The target is a DUF2442 domain-containing protein from Bacillota, possibly a single domain of it: MAKISYVATCADPEGGTLGTLLDIHFHNGQVLLLSLKSKQDDPDFLRLYRNGKLSFPETDGEGIYWRDGPRLSLSEVMEMARET

The starting antibody Fv, with its heavy (H:) and light (L:) chains each numbered sequentially, is: VH: DVQLQESGPGLVKPSQSLSLTCSVTGYSIKDDGDLNWIRQFPGNKLEWMGYIDYDGDTEYNPSLKNRVSITRDTSKNQFFLKLNSVTAEDTARYYCTRLYLFGFYWGQGTLVTVSA VL: DIVMTQSQKFMSTSVGDRVSITCKASQNLGRQLAWYQQKPGQSPKLLIYSASYKATGVPDRFTGSGSGTDFTLTINNMKSEDLADYFCQQQRSYKFTFGAGTKLELK

Every structure and binding effect here is a computed prediction, not a measurement.

What verdict would you give L:p.Arg31Phe + L:p.Gln32Arg for binding the target?

Very unfavourable; predicted binding falls sharply. In the starting design, L:Arg31 rests against the target's Cys10, while L:Gln32 hydrogen-bonds to Thr9 and the Ser55 backbone. The mutant cannot be placed reliably on the target. Arginine may be a poor substitute for that compact amide, though either edit could be responsible.

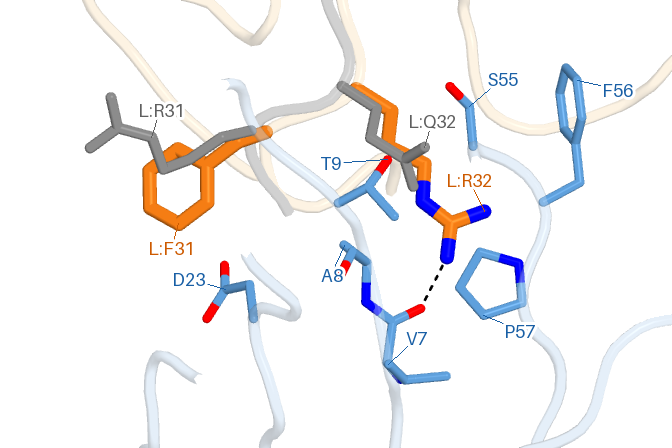
L:p.Arg31Phe + L:p.Gln32Arg near target Ala8, Thr9 and Ser55, with old side chains gray, new ones orange and target residues blue. The close-ups each come from a single predicted structure, whose polar contacts are dashed; some don't hold up in repeat predictions, and the text doesn't count them.

How's binding affected by H:p.Asp32Glu + L:p.Tyr94Arg?

Very positively, the prediction says, and this mutant becomes the current lead. H:Glu32 lies against the target's Arg50, as the aspartate did, and L:Arg94 takes over the tyrosine's contact with target Phe56. A longer acid might suit Arg50 better, but the unchanged partners leave the gain unexplained.

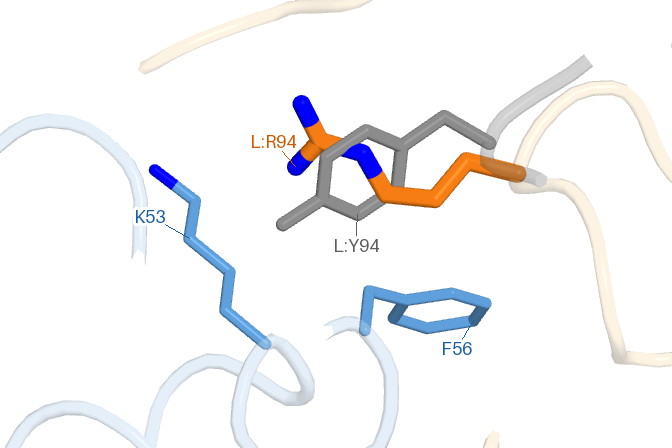
L:p.Tyr94Arg beside target Lys53 and Phe56.

Is H:p.Tyr54Phe likely to be harmful to binding?

No, likely neutral by prediction, so the current lead stays. H:Tyr54 in CDR-H2 sits against the target's helical Arg50 and Asn51. Phenylalanine keeps both contacts, reaches Arg47 and makes a backbone hydrogen bond to Asn51. The hydroxyl appears dispensable.

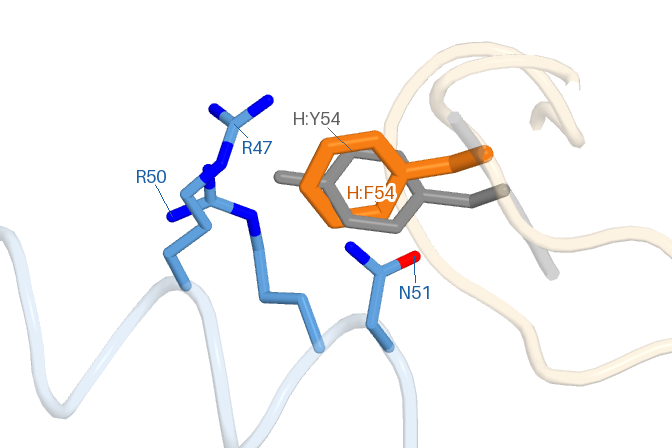
H:p.Tyr54Phe with target Arg47, Arg50 and Asn51.

How does H:p.Tyr100Asn + L:p.Arg31Lys change binding to the target?

It severely erodes predicted binding, and the edits are dropped. H:Tyr100 brushes the target's Tyr49, whereas asparagine finds no lasting partner. L:Lys31 only grazes target Cys10, where arginine rested firmly, so keeping the charge does not keep the contact. H:Phe102 also loses Cys10 and Thr20, suggesting a wider loosening.

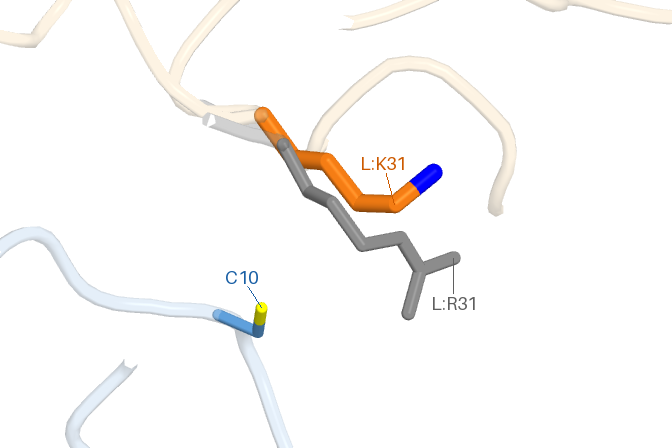
L:p.Arg31Lys next to target Cys10.

Does H:p.Tyr54Glu + L:p.Arg94Ile leave the binder's affinity intact?

No, predicted affinity drops steeply, and the current lead stands. The old side chains cover the target's Arg50, Asn51 and Phe56; the mutant has no dependable binding position. An acid near arginines and a hydrophobic group near phenylalanine sound sensible, but matching chemistry may not make up for altered shape.

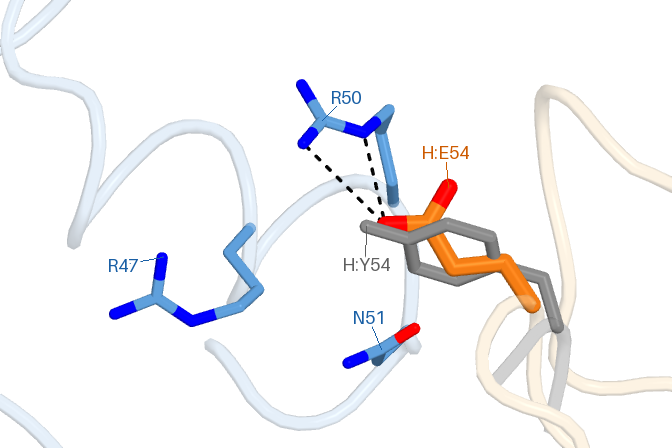
H:p.Tyr54Glu alongside target Arg47, Arg50 and Asn51.

What verdict would you give H:p.Tyr51Lys + H:p.Tyr54His?

Unfavourable; modelled binding goes down, and neither edit is kept. H:Lys51 trades a faint contact with the target's Lys53 for a hydrogen bond to the Asn51 backbone. H:His54 stays against Arg50 and hydrogen-bonds to Asn51 instead of lying against it. The new bonds may not repay the lost aromatic surface, or a positive charge placed near Lys53.

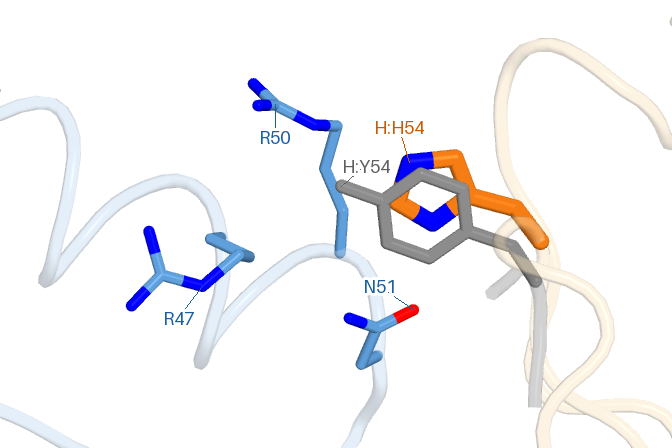
H:p.Tyr54His facing target Arg47, Arg50 and Asn51.

How's binding affected by L:p.Lys95Pro?

Very negatively in the prediction, so lysine stays. L:Lys95 has no stable contact with the target, yet the mutant yields no trustworthy complex. Proline restricts the backbone and could distort CDR-L3, where the neighbouring L:Arg94 and L:Phe96 both meet target Phe56.

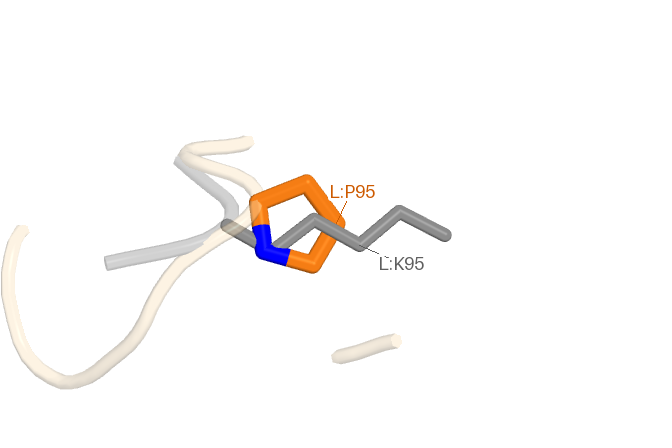
L:p.Lys95Pro, with no target residue near enough to draw.

Is H:p.Gly33Ser + H:p.Leu99Phe likely to be harmful to binding?

No, it is predicted to be beneficial, and both edits enter the current lead. H:Ser33 preserves glycine's backbone-to-backbone hydrogen bond with the target's Arg50. In CDR-H3, H:Leu99 only skims target Gly52, while phenylalanine reaches Phe56. That aromatic pairing is a plausible source of the gain, though serine may also steady its loop.

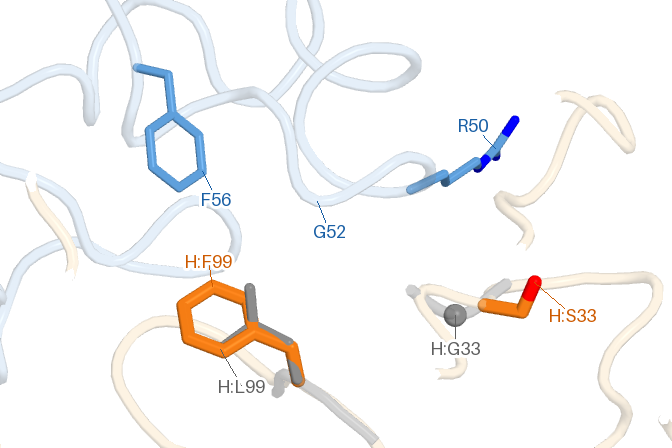
H:p.Gly33Ser + H:p.Leu99Phe with target Arg50, Gly52 and Phe56.

Briefly, how does H:p.Tyr54Trp + L:p.Arg94Phe change binding?

It erodes predicted binding, so the current lead is unchanged. H:Trp54 retains tyrosine's contacts with the target's Arg50 and Asn51. L:Phe94 keeps Phe56 and adds Arg67, which also gains a salt bridge from H:Glu59, but L:Asn28 loses its hydrogen bond to target Tyr6. These contacts do not clearly explain the decline.

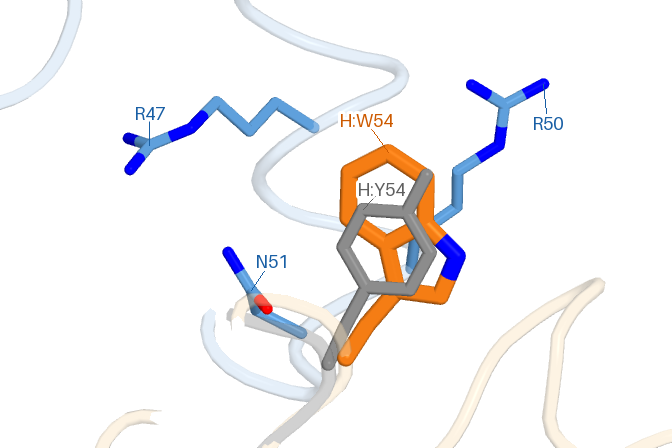
H:p.Tyr54Trp beside target Arg47, Arg50 and Asn51.

Does H:p.Tyr54Arg + L:p.Arg94Phe leave affinity intact?

No, computed affinity drops heavily, and the mutant is set aside. L:Phe94 still meets the target's Phe56. H:Arg54 keeps Arg50 and the backbone bond to Asn51 but no longer nestles against Asn51. Since the previous mutant shares L:Phe94, arginine looks worse than tryptophan at H:54, perhaps through repulsion from target Arg47 and Arg50.

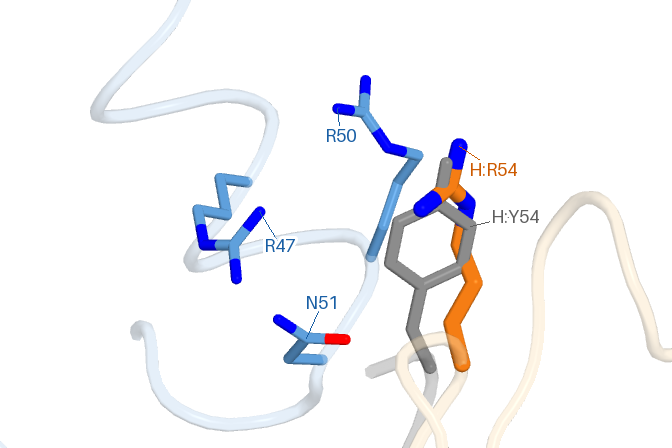
H:p.Tyr54Arg near target Arg47, Arg50 and Asn51.

What verdict would you give H:p.Asp31Asn + H:p.Asp55Asn?

Strongly unfavourable; expected binding goes down, and both aspartates stay. H:Asp31 lightly touches the target's Arg50, while H:Asp55 forms a salt bridge with Arg47 and hydrogen bonds with Asn51. Neither asparagine holds a contact, and H:Tyr54 loses its backbone bond to Asn51. The shapes hardly change, which suggests this basic helix needs negative charge opposite it.

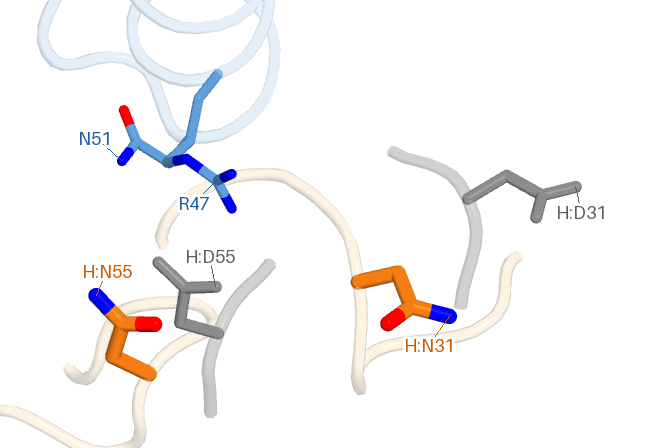
H:p.Asp31Asn + H:p.Asp55Asn with target Arg47 and Asn51.

How's binding affected by H:p.Asp34Asn?

Positively, as modelled, and the edit joins the current lead. H:Asp34 in CDR-H1 lies against the target's Gly52; asparagine instead hydrogen-bonds to the Asn51 backbone. An amide can donate to a backbone carbonyl, which a charged aspartate cannot, and this may explain the gain. H:Tyr51 and H:Asp53 also settle against target Lys53, and H:Phe102 against Ser55.

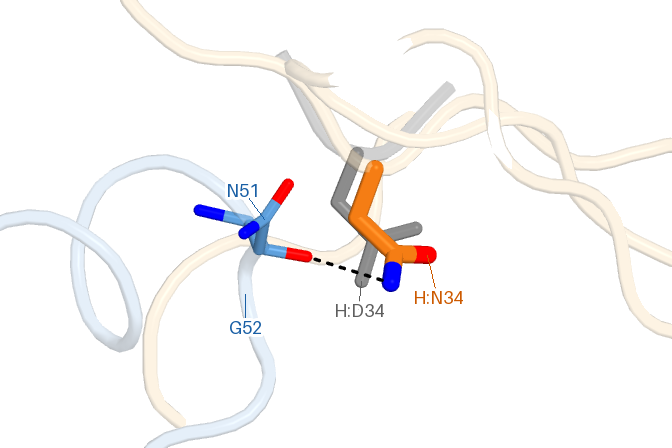
H:p.Asp34Asn next to target Asn51 and Gly52.

Is H:p.Leu101Lys + L:p.Gln91Tyr likely to be harmful to binding?

Yes, it is predicted to be harmful, and is not retained. H:Lys101 gives up leucine's contact with the target's Tyr49 and makes a backbone hydrogen bond to Ser55. L:Tyr91 presses against Phe56, which glutamine only brushed. The binder shifts, gaining light-chain contacts but losing some with target Lys53, Ser55 and Tyr6, so the local additions may cost the overall fit.

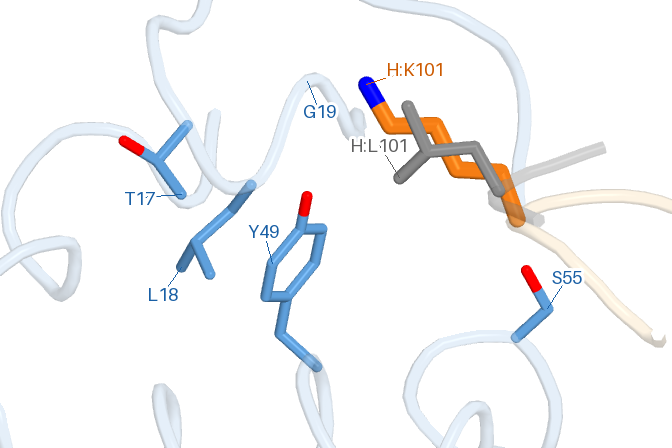
H:p.Leu101Lys among target Thr17, Leu18, Tyr49 and Ser55.

In short, how does H:p.Glu59Asp + H:p.Leu101Lys change binding?

It weakens predicted binding, leaving the current lead in place. H:Glu59 forms a salt bridge with the target's Arg67, which aspartate seems too short to keep. H:Lys101 merely grazes Thr17 and Tyr49, and CDR-H2 loses backbone bonds to Asn51. Both mutants with this lysine fare worse, hinting that Tyr49 prefers a hydrophobic partner, though neither isolates the edit.

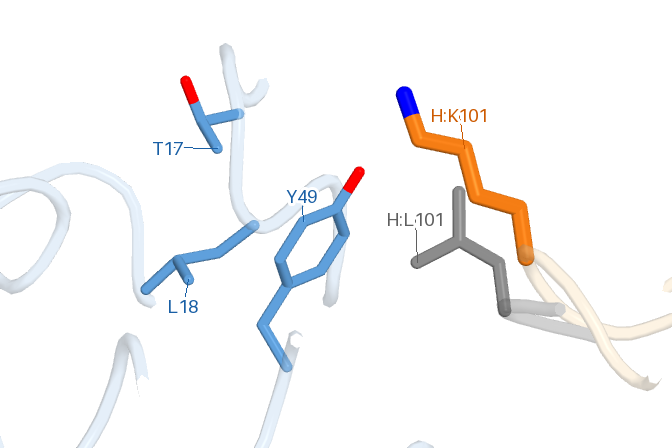
H:p.Leu101Lys near target Thr17, Leu18 and Tyr49.

Does L:p.Tyr53Phe + L:p.Ser93Thr leave affinity intact?

Yes, predicted affinity is about the same, and the current lead remains. L:Phe53 keeps tyrosine's contact with the target's Pro13 but loses Ala11. L:Thr93, like serine, only skims target Phe56. Both positions seem to tolerate these conservative edits.

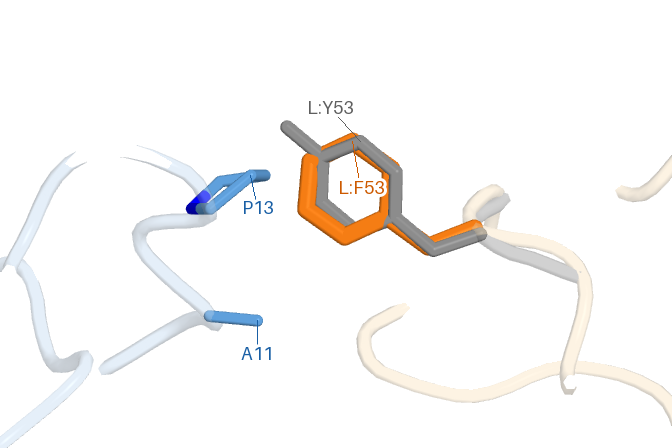
L:p.Tyr53Phe beside target Ala11 and Pro13.

What verdict would you give H:p.Ser33Asn + H:p.Phe102Tyr?

Unfavourable; predicted binding goes down, and the pair is discarded. H:Asn33 keeps the backbone bond to the target's Arg50. H:Tyr102 covers Thr9, Cys10, Ala11, Thr20 and Ser55 as phenylalanine does, adding a hydrogen bond to Thr20. However, H:Phe99 loses target Phe56 and L:Arg31 loses Cys10, so either larger side chain may nudge its neighbours out of place.

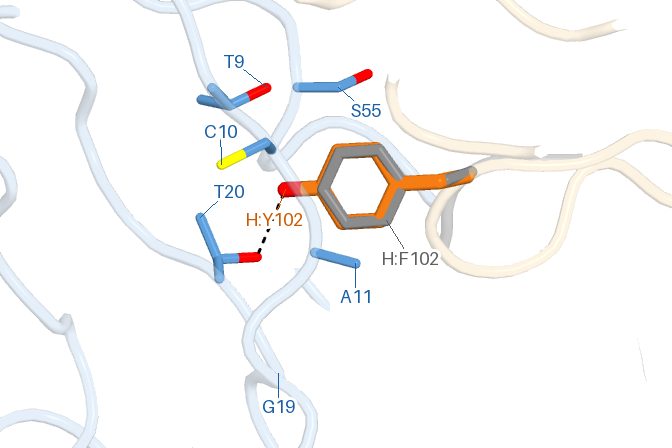
H:p.Phe102Tyr among target Thr9, Cys10, Ala11, Thr20 and Ser55.

How's binding affected by H:p.Asp55Glu + L:p.Ser93Thr?

It isn't, really, according to the prediction, so the current lead holds. H:Glu55 keeps the salt bridge with the target's Arg47 but loses aspartate's hydrogen bonds to Asn51, while H:Asp57 gains a salt bridge with Lys53. L:Thr93 again just brushes Phe56. Charge seems to matter more than length at H:55.

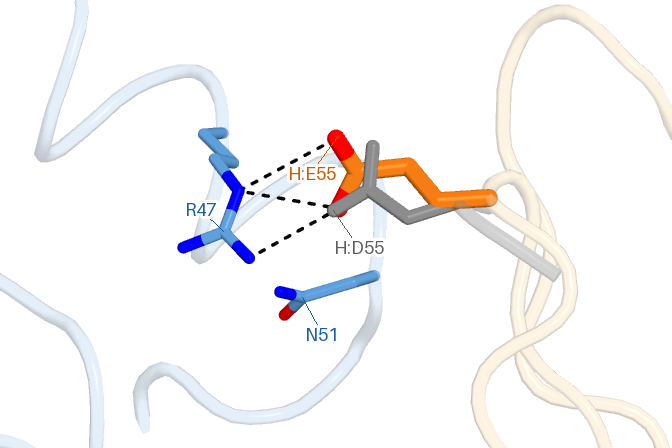
H:p.Asp55Glu with target Arg47 and Asn51.

Is L:p.Gln32Ser + L:p.Ser50Val likely to be harmful to binding?

Yes, it is predicted to be very harmful, and is not adopted. L:Ser32 only grazes the target's Ala8, losing glutamine's hydrogen bonds to Thr9 and Ser55. L:Val50 still meets Cys10 but has no hydroxyl and loses the bond to the Ala11 backbone. L:Asn28 also releases Tyr6. The light chain's grip on this strand probably depends on those polar links.

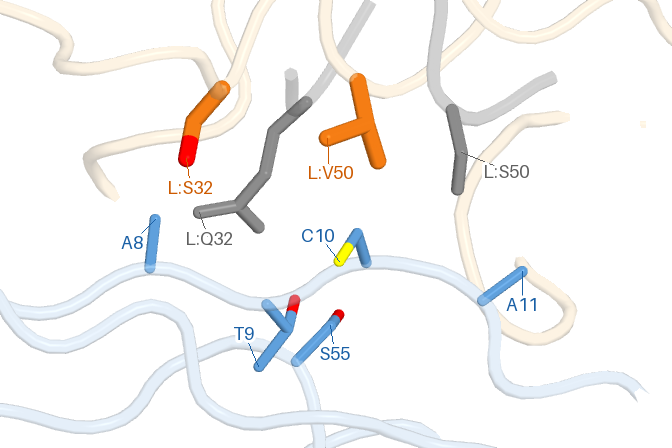
L:p.Gln32Ser + L:p.Ser50Val along target Ala8 to Ala11 and Ser55.

Which design comes out best overall?

It carries H:p.Asp32Glu + H:p.Gly33Ser + H:p.Asp34Asn + H:p.Leu99Phe + L:p.Tyr94Arg, with a confidently modelled interface and far better predicted binding than the start: VH: DVQLQESGPGLVKPSQSLSLTCSVTGYSIKDESNLNWIRQFPGNKLEWMGYIDYDGDTEYNPSLKNRVSITRDTSKNQFFLKLNSVTAEDTARYYCTRFYLFGFYWGQGTLVTVSA VL: DIVMTQSQKFMSTSVGDRVSITCKASQNLGRQLAWYQQKPGQSPKLLIYSASYKATGVPDRFTGSGSGTDFTLTINNMKSEDLADYFCQQQRSRKFTFGAGTKLELK

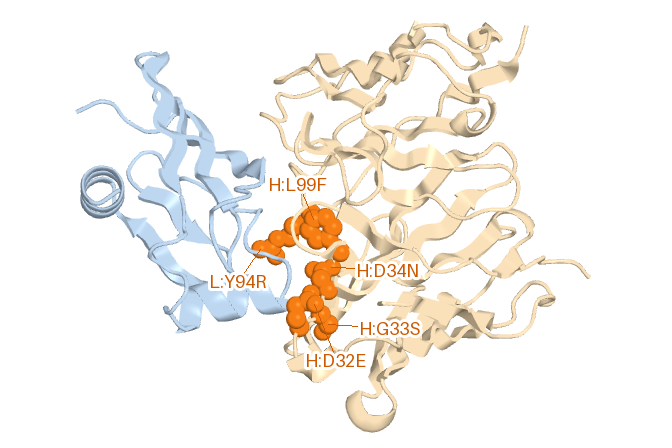
The final complex, with the target pale blue, the binder pale orange and side chains that differ from the start as orange spheres.

What does this target want from a binder?

Around the target's basic Arg47, Arg50, Lys53 and Arg67, the predictions favour acids at H:32, H:53, H:55 and H:59, with tyrosine or phenylalanine at H:54. Where the partner is the Asn51 backbone, they prefer a neutral amide, H:Asn34.

Along the target strand from Tyr6 to Ala11, they favour hydrogen bonds from L:Asn28, L:Gln32 and L:Ser50, supported by L:Arg31 and the H:Phe102 ring. Target Tyr49 suits H:Tyr100 and H:Leu101, while Phe56 is held by H:Phe99, L:Phe96 and L:Arg94. That arginine sits near like charges on target Lys53 and Arg67, yet every mutant replacing it fares worse, always alongside an edit at H:54.

The predictions argue against proline at L:95 and, less directly because the edits come in pairs, against new positive charge in CDR-H2 or at H:101, neutralising H:Asp55, and replacing L:Gln32. An added contact is no guarantee of better predicted binding, especially when others loosen around it.